# Fitting a nanobody to the strand surface of a DUF4440 protein

The surface covered by the nanobody consisted of neighbouring β-strands and a short C-terminal tail ending in phenylalanine. It belonged to a DUF4440 domain-containing protein from Burkholderiaceae.

Target sequence: MDENGIRELEGRLQKAMLSSDADALDALLADDLSFVDATGKVWTKTDDLNGHRYGLQRIEQLDVEEQTVRVYEKCAVTVTRVALRGSFGGAPFAGSLRYTRTWCETGGAWRVVAAHCGLVPF

Starting nanobody: DVQLVESGGGLVQPGGSLRLSCAASGFEEDIQNMGWFRQAPGKEREFIGSIFVAFGIKFYAVSEKGRFTISRDNSKNTLYLQMNSLRPEDTAVYYCAARGLSEDSPRRKYWGQGTLVTVSS

The predicted pose of the binder on its target:
């Protein structure tokens, strides 16, 4: 897996997030995922999938502003800045976020094992 | 059309205080992120601080070290910058910025025309 392959995986993840495609997300997220959101709350994979399935989060627009990719032997780290519009728990949100995601290869498949989302000050 | 209009700049003595205002208009939806920047002569535009309205979360540049406070009046859609203990090096044009959804793009940044603050030594 090279840098372009990881960028393609990030693109698939972003598309799944935009369409709330829980089946696509299920394939891209590790079963033991830990995702820390911008408020410091930790989400399991099940929590994240259910958020999309039940409309607890909706992403209406997501534009990648910056992305870096570092590839290691069986993992990769991405830092992706996005401008995002959507709603979370019914509350509207618009702003820039920065996601740090760790991708790992296990059994021939690459999945996100950890992620953190932080607010970008501007 | 989206507009950001800064006001409150002027001449102030070292150690003094000044309050800048930024009136925002023309946004189709609520503004979610607003901030202050400044640009001194011959320097690049410098981030001062910002506010995320939905969460009430504020960010300040480390260089300010508590001298500046950002606040917002939702009823007037106005952002404020309270500047205390002013120094000659604070002399700059101060700009208001916002991220909004008026053109249905979360990438769009809007800028005001700026207001000049001069701190005389």

All structures and outcomes described here were computational predictions of the interface, and none was measured in a laboratory. Residues are numbered sequentially along each chain, without an antibody numbering scheme. Each step mutated the parent sequence, meaning the best nanobody up to that point.

Initially, the binder's Asn33, Phe37, Phe47, Ser50, Ala97, Arg99 and Lys109 surrounded the target's terminal Phe122. CDR2 covered target Phe93, Leu119 and Pro121, while CDR3 reached the polar strand bearing target Gln61, Asp63 and Glu65.

## CDR3 and the target's terminal phenylalanine

The first step, Arg99Trp + Asp104Phe, greatly reduced predicted binding. Binder Arg99 had formed a salt bridge to target Glu65 and a hydrogen bond to target Ser96, whereas Asp104 had only grazed the surface. The variant could not be placed reliably. A bulky, uncharged ring at position 99 was the likelier cause, although the mutations were not separated.

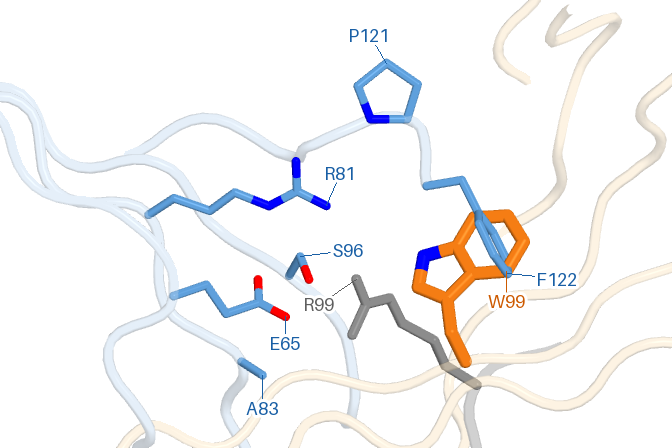
Arg99Trp overlaid on the parent pose near target Glu65, Ser96 and Phe122, with the old side chain gray, the new one orange and target residues blue. The close-ups each come from a single predicted structure, whose polar contacts are dashed; only those that persist from model to model count as bonds in the text.

With Ala97Glu + Ser105Val, the modelled interface deteriorated sharply, and again no dependable pose emerged. Binder Ala97 had rested against target Phe122, while Ser105 had scarcely reached target Gln61 and Asp63. A longer, charged side chain probably fitted poorly beside the aromatic ring.

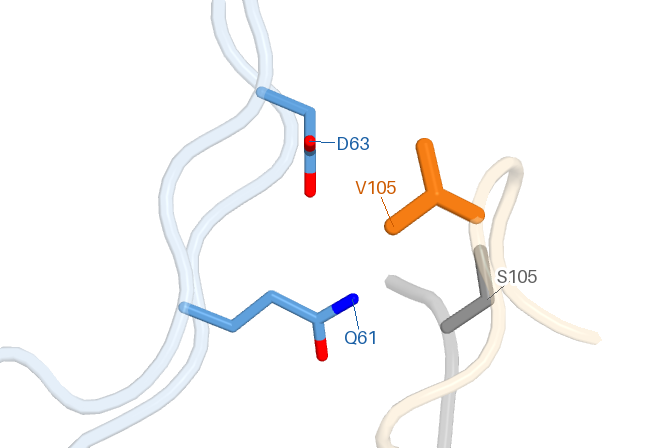
Ser105Val beside target Gln61 and Asp63.

Arg99Lys + Arg107Thr improved predicted binding and gave a new parent sequence. The lysine gave up arginine's bonds to target Glu65 and Ser96, but stayed against Phe122 and hydrogen-bonded to its backbone. Binder position 107 exchanged contacts with target Asp63 and Val64 for packing against Ala83, Gly95 and Ser96, and binder Ser102 gained a backbone hydrogen bond to target Arg85. The shorter threonine may have let CDR3 settle closer to the strands.

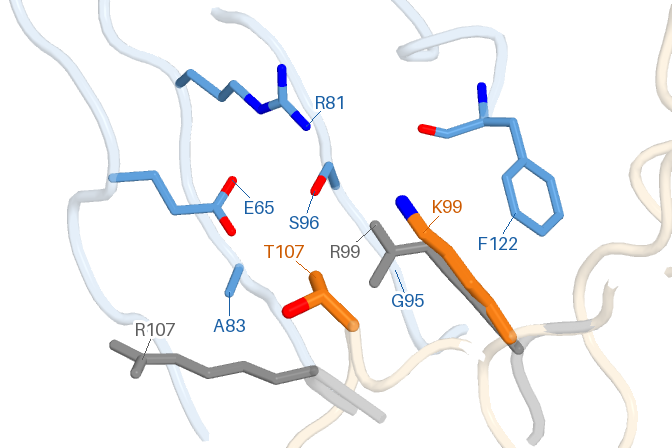
Arg107Thr and Arg99Lys near target Ala83, Ser96 and Phe122, with the old binder overlaid on the new pose.

Predicted binding was reduced by Asn33Asp + Ser102Asp. Both positions kept their contacts, with target Phe122 and Arg85 respectively, but binder Ser50 and Lys99 lost their hydrogen bonds to the tail's backbone. A new negative charge near the target's terminal carboxylate could have disturbed this arrangement.

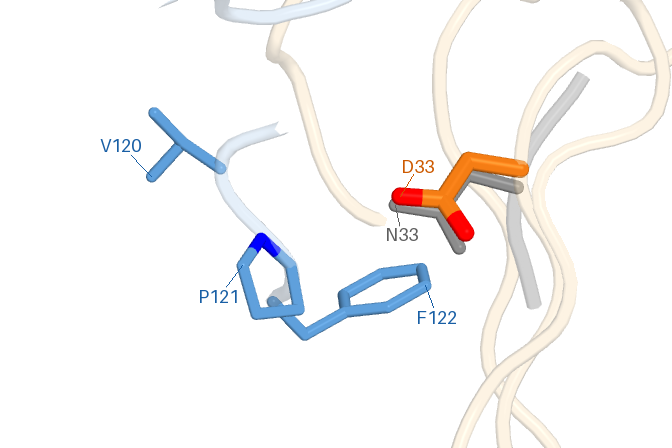
Asn33Asp beside target Val120, Pro121 and Phe122.

## CDR1, CDR2 and the hydrophobic patch

The modelled interface improved with Gln32Leu + Phe55Leu, and both mutations were carried forward. In the parent sequence, Gln32 had only brushed target Pro92, Phe93 and Ala94; leucine packed against them, plausibly a better match for this nonpolar stretch. Binder Leu55 retained target Leu119 but released Phe93, and binder Ala54 came to rest on target Pro92.

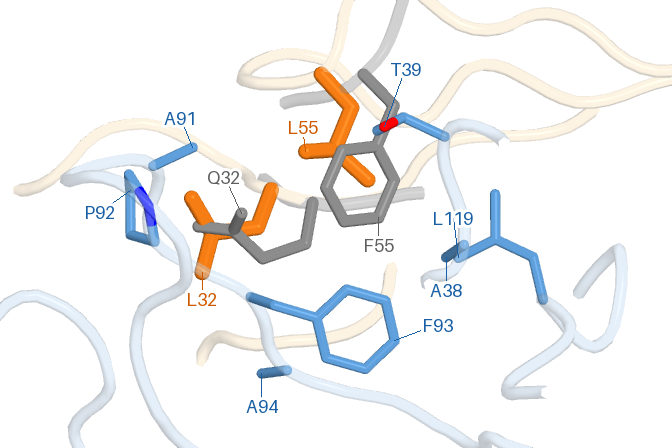
Gln32Leu and Phe55Leu with target Pro92, Phe93, Ala94 and Leu119.

Ser50Asp + Ser102Ala strongly reduced predicted binding. The hydrogen bond from binder position 50 moved from the backbone of target Pro121 to that of Phe122, and the one from position 102 moved from target Arg85 to Gln61. The nanobody shifted, drawing its Leu32 and Phe52 off target Phe93. An acid beside the tail was again a possible cause.

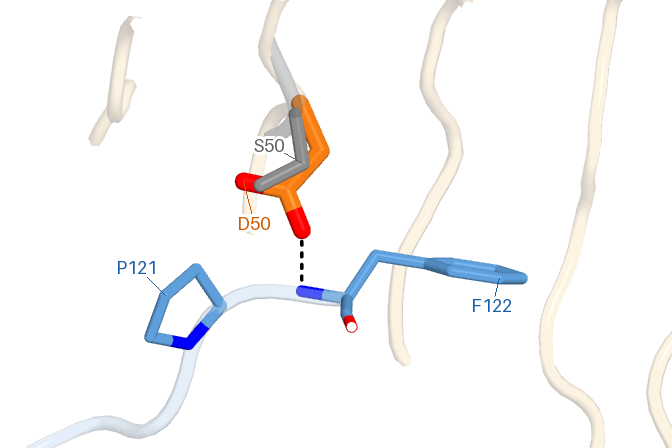
Ser50Asp near target Pro121 and Phe122, with the old binder superimposed on the new pose.

After Leu32Glu + Gly35Asp + Phe52Tyr + Gly100Ala, the modelled interface deteriorated severely, leaving no trustworthy pose. Binder Leu32 and Phe52 had both lain against target Phe93, while the glycines had made only glancing contact, Gly35 with target Phe122. Added polarity against hydrophobic residues, or crowding where the glycines had been, might explain the loss.

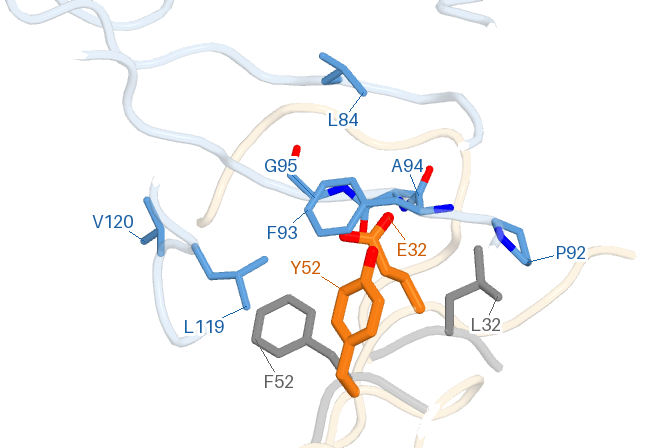
Phe52Tyr and Leu32Glu placed on the parent pose, near target Pro92, Phe93, Ala94 and Leu119.

## The loops across the strands

Asn33Ser + Ala54Ser + Glu103Arg + Pro106Lys improved predicted binding, and this variant became the parent sequence. Binder Ser33 remained against target Phe122, Ser54 hydrogen-bonded to the backbone of target Ala94, and the backbone of Arg103 bonded to target Gln61. Lys106 surrendered the proline's broad packing and hardly reached the target.

The pose shifted as well, giving binder Asp30 a salt bridge to target Arg85 and placing binder Lys99 against target Glu65 and Ser96. The gain may have come from this overall reseating, and could not be assigned to one mutation.

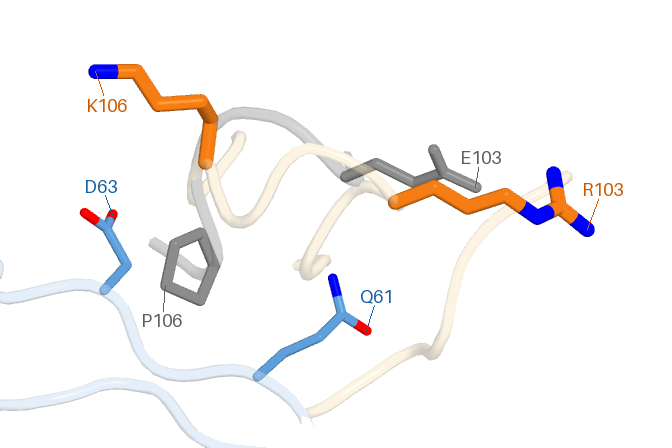
Pro106Lys and Glu103Arg near target Gln61 and Asp63, with the old binder overlaid on the new pose.

Predicted binding fell steeply with Phe59Thr + Ser105Asn. Asparagine preserved serine's hydrogen bond to target Gln61, but threonine no longer reached target Leu119 as the phenylalanine had. Binder Leu55 also left that leucine, and Ser33 left target Phe122. Removal of the aromatic cover at position 59 seemed the more probable explanation.

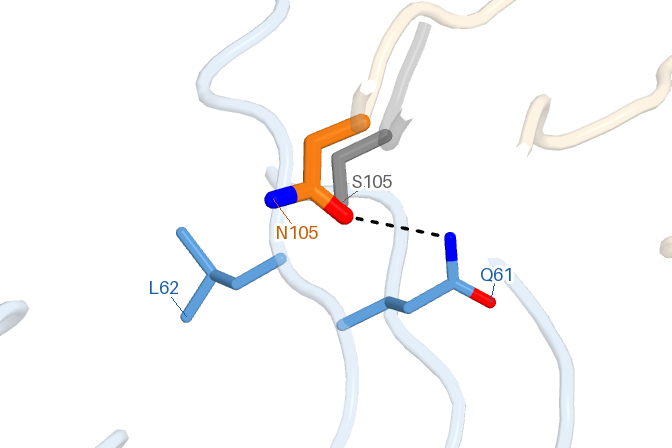
Ser105Asn beside target Gln61 and Leu62.

Ala97Phe + Lys99Ala caused a large reduction in predicted binding, and the nanobody's placement became uncertain. Both original residues had touched target Phe122. Phenylalanine may have occupied the space that this ring needed, while alanine could not supply lysine's bonds to target Glu65 and Ser96.

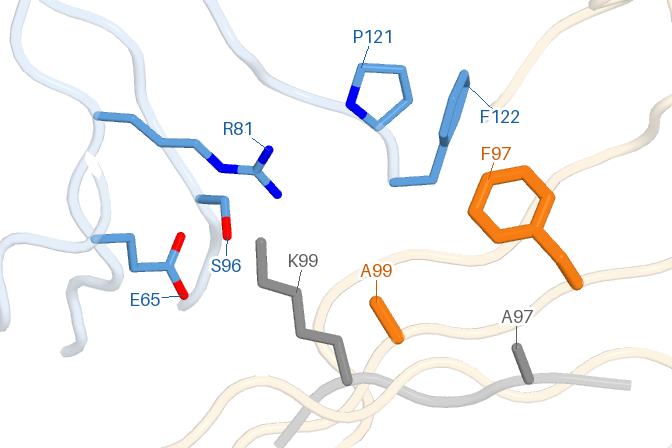
Ala97Phe and Lys99Ala with target Glu65, Ser96 and Phe122.

The modelled interface deteriorated markedly under Leu32Trp + Ser54Asp + Asp104Glu + Ser105Ile. Tryptophan added contact with target Ala83, but Asp54 lost serine's hold on target Phe93 and Ala94. Ile105 touched target Gln61 without the former hydrogen bond, and position 104 remained peripheral. The extra packing apparently did not compensate for the lost serine interactions.

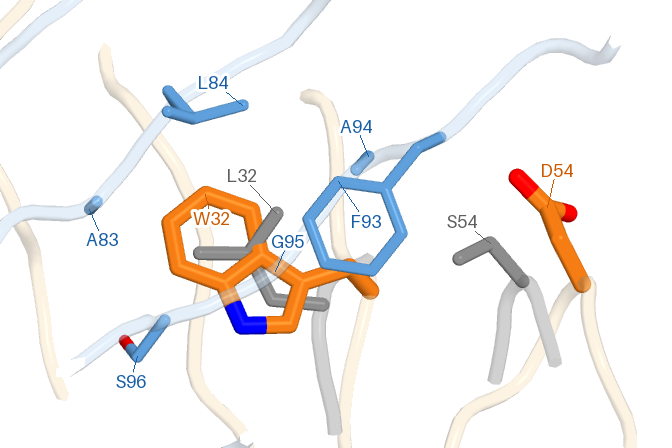
Leu32Trp and Ser54Asp near target Ala83, Phe93, Ala94 and Gly95.

## The rim around target Arg85

Asp30Asn + Leu101His greatly reduced predicted binding. Asparagine still touched target Arg85, without the salt bridge. Histidine hydrogen-bonded to target Gln61 but lacked leucine's packing against Ala83 and Leu84. Binder Ser33, Ser54 and Leu55 also lost contacts, suggesting that the disturbance had spread across the interface.

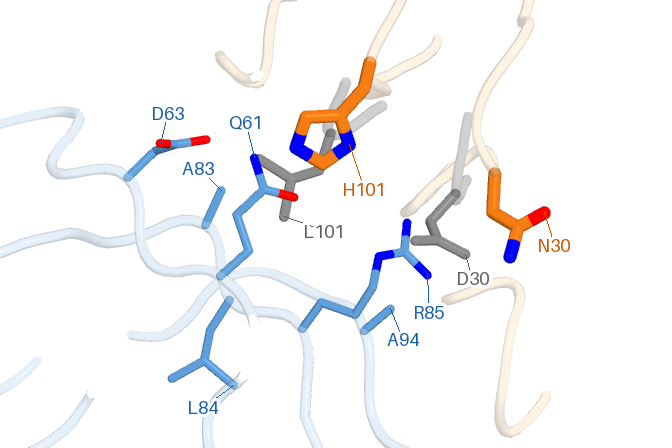
Leu101His and Asp30Asn with target Gln61, Ala83, Leu84 and Arg85.

Asp30Leu + Phe52Leu + Lys99Arg + Asp104Asn left predicted binding essentially unchanged, so the parent sequence was retained. Leu30 packed against target Arg85 and Ala94, Leu52 kept only target Leu119, Arg99 maintained the salt bridge to target Glu65, and Asn104 stayed marginal. The bridge to target Arg85 and binder Leu101's packing against target Ala83 and Leu84 vanished here too, so those losses alone did not explain the preceding step.

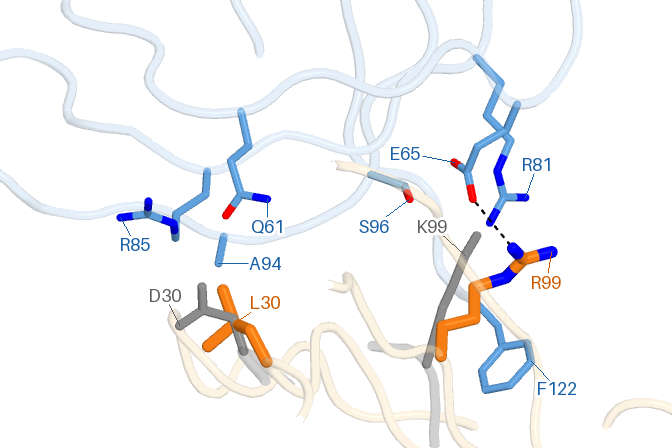
Lys99Arg and Asp30Leu near target Glu65, Arg85, Ala94 and Phe122.

Predicted binding was also about the same after Asp30Glu + Ser33Tyr, which was not adopted. Glu30 touched target Arg85 and Ala94 without a salt bridge. Tyrosine extended beyond target Phe122 to Gly95, Ser96, Val120 and Pro121, hydrogen-bonding to the backbone. The contacts did not reveal why this wider footprint brought no net gain.

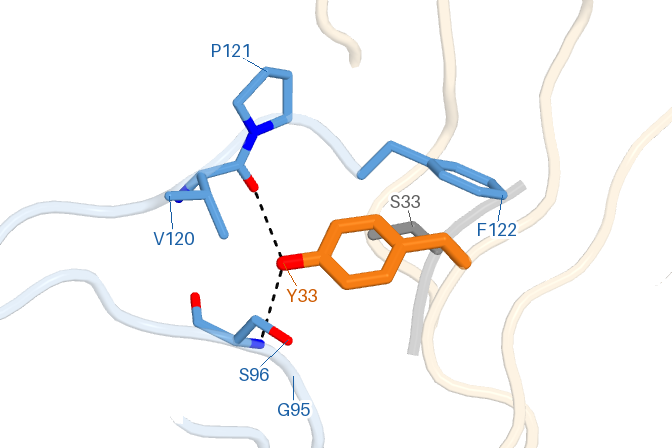
Ser33Tyr among target Gly95, Ser96, Val120, Pro121 and Phe122.

## The CDR2 face

With Ser50Ala + Ser54His + Phe59Ile + Lys106Arg, the modelled interface deteriorated greatly. Replacing the serines removed hydrogen bonds to the backbones of target Pro121 and Ala94, and Ile59 fell short of target Leu119. Binder Phe52 slipped from target Phe93 and Gly95, while position 106 stayed at the margin. The combined CDR2 changes probably accounted for the decline.

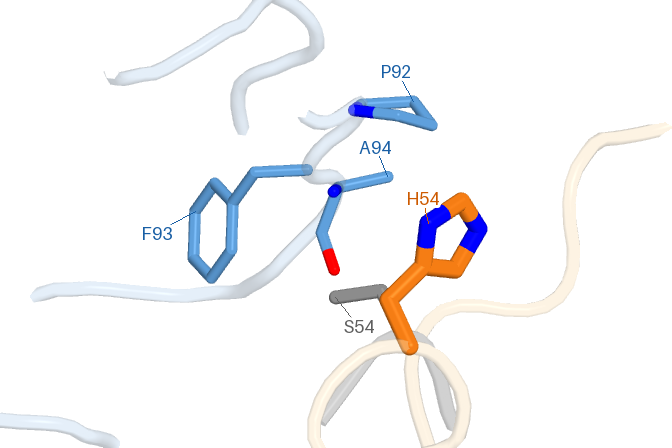
Ser54His beside target Pro92, Phe93 and Ala94.

## The interface as a whole

The best design carried Gln32Leu + Asn33Ser + Ala54Ser + Phe55Leu + Arg99Lys + Glu103Arg + Pro106Lys + Arg107Thr. Its interface was modelled with confidence, and its predicted binding was greatly improved over the start.

Final nanobody: DVQLVESGGGLVQPGGSLRLSCAASGFEEDILSMGWFRQAPGKEREFIGSIFVSLGIKFYAVSEKGRFTISRDNSKNTLYLQMNSLRPEDTAVYYCAAKGLSRDSKTRKYWGQGTLVTVSS

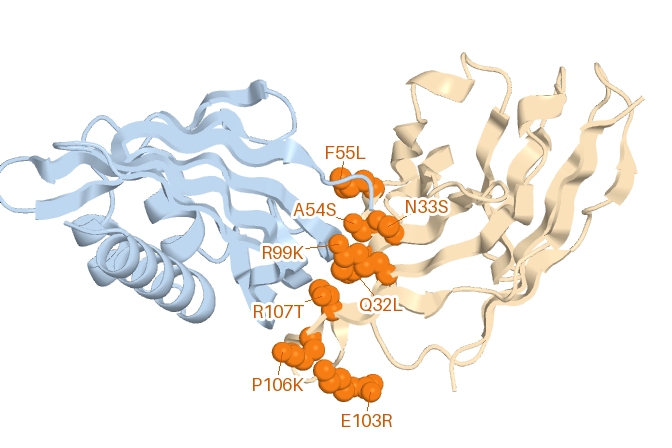
The final complex, with the target pale blue, the binder pale orange and side chains that differ from the start shown as orange spheres.

Because mutations always came in groups, preferences at single positions remain inferences. Around target Phe122, the predictions favored a pocket of binder Phe37, a small Ala97, Lys109 and a neutral residue at 33, with lysine or arginine at 99 able to reach target Glu65. Over target Phe93 to Gly95, Leu119 and Pro121, they favored hydrophobic binder residues: leucine at 32 and 55, phenylalanine at 59, and phenylalanine or possibly leucine at 52. Small hydroxyl side chains suited the hydrogen-bonding sites, with binder Ser50 and Ser54 meeting the target backbone, and Ser105 and Thr107 meeting target Gln61 and Asp63.

The predictions disfavored variants that put acids near the tail at binder positions 33, 35, 50 or 97, or large rings at 97 or 99. They also went against those that placed acids at 32 or 54, shrank Phe59 or replaced Leu101 with histidine.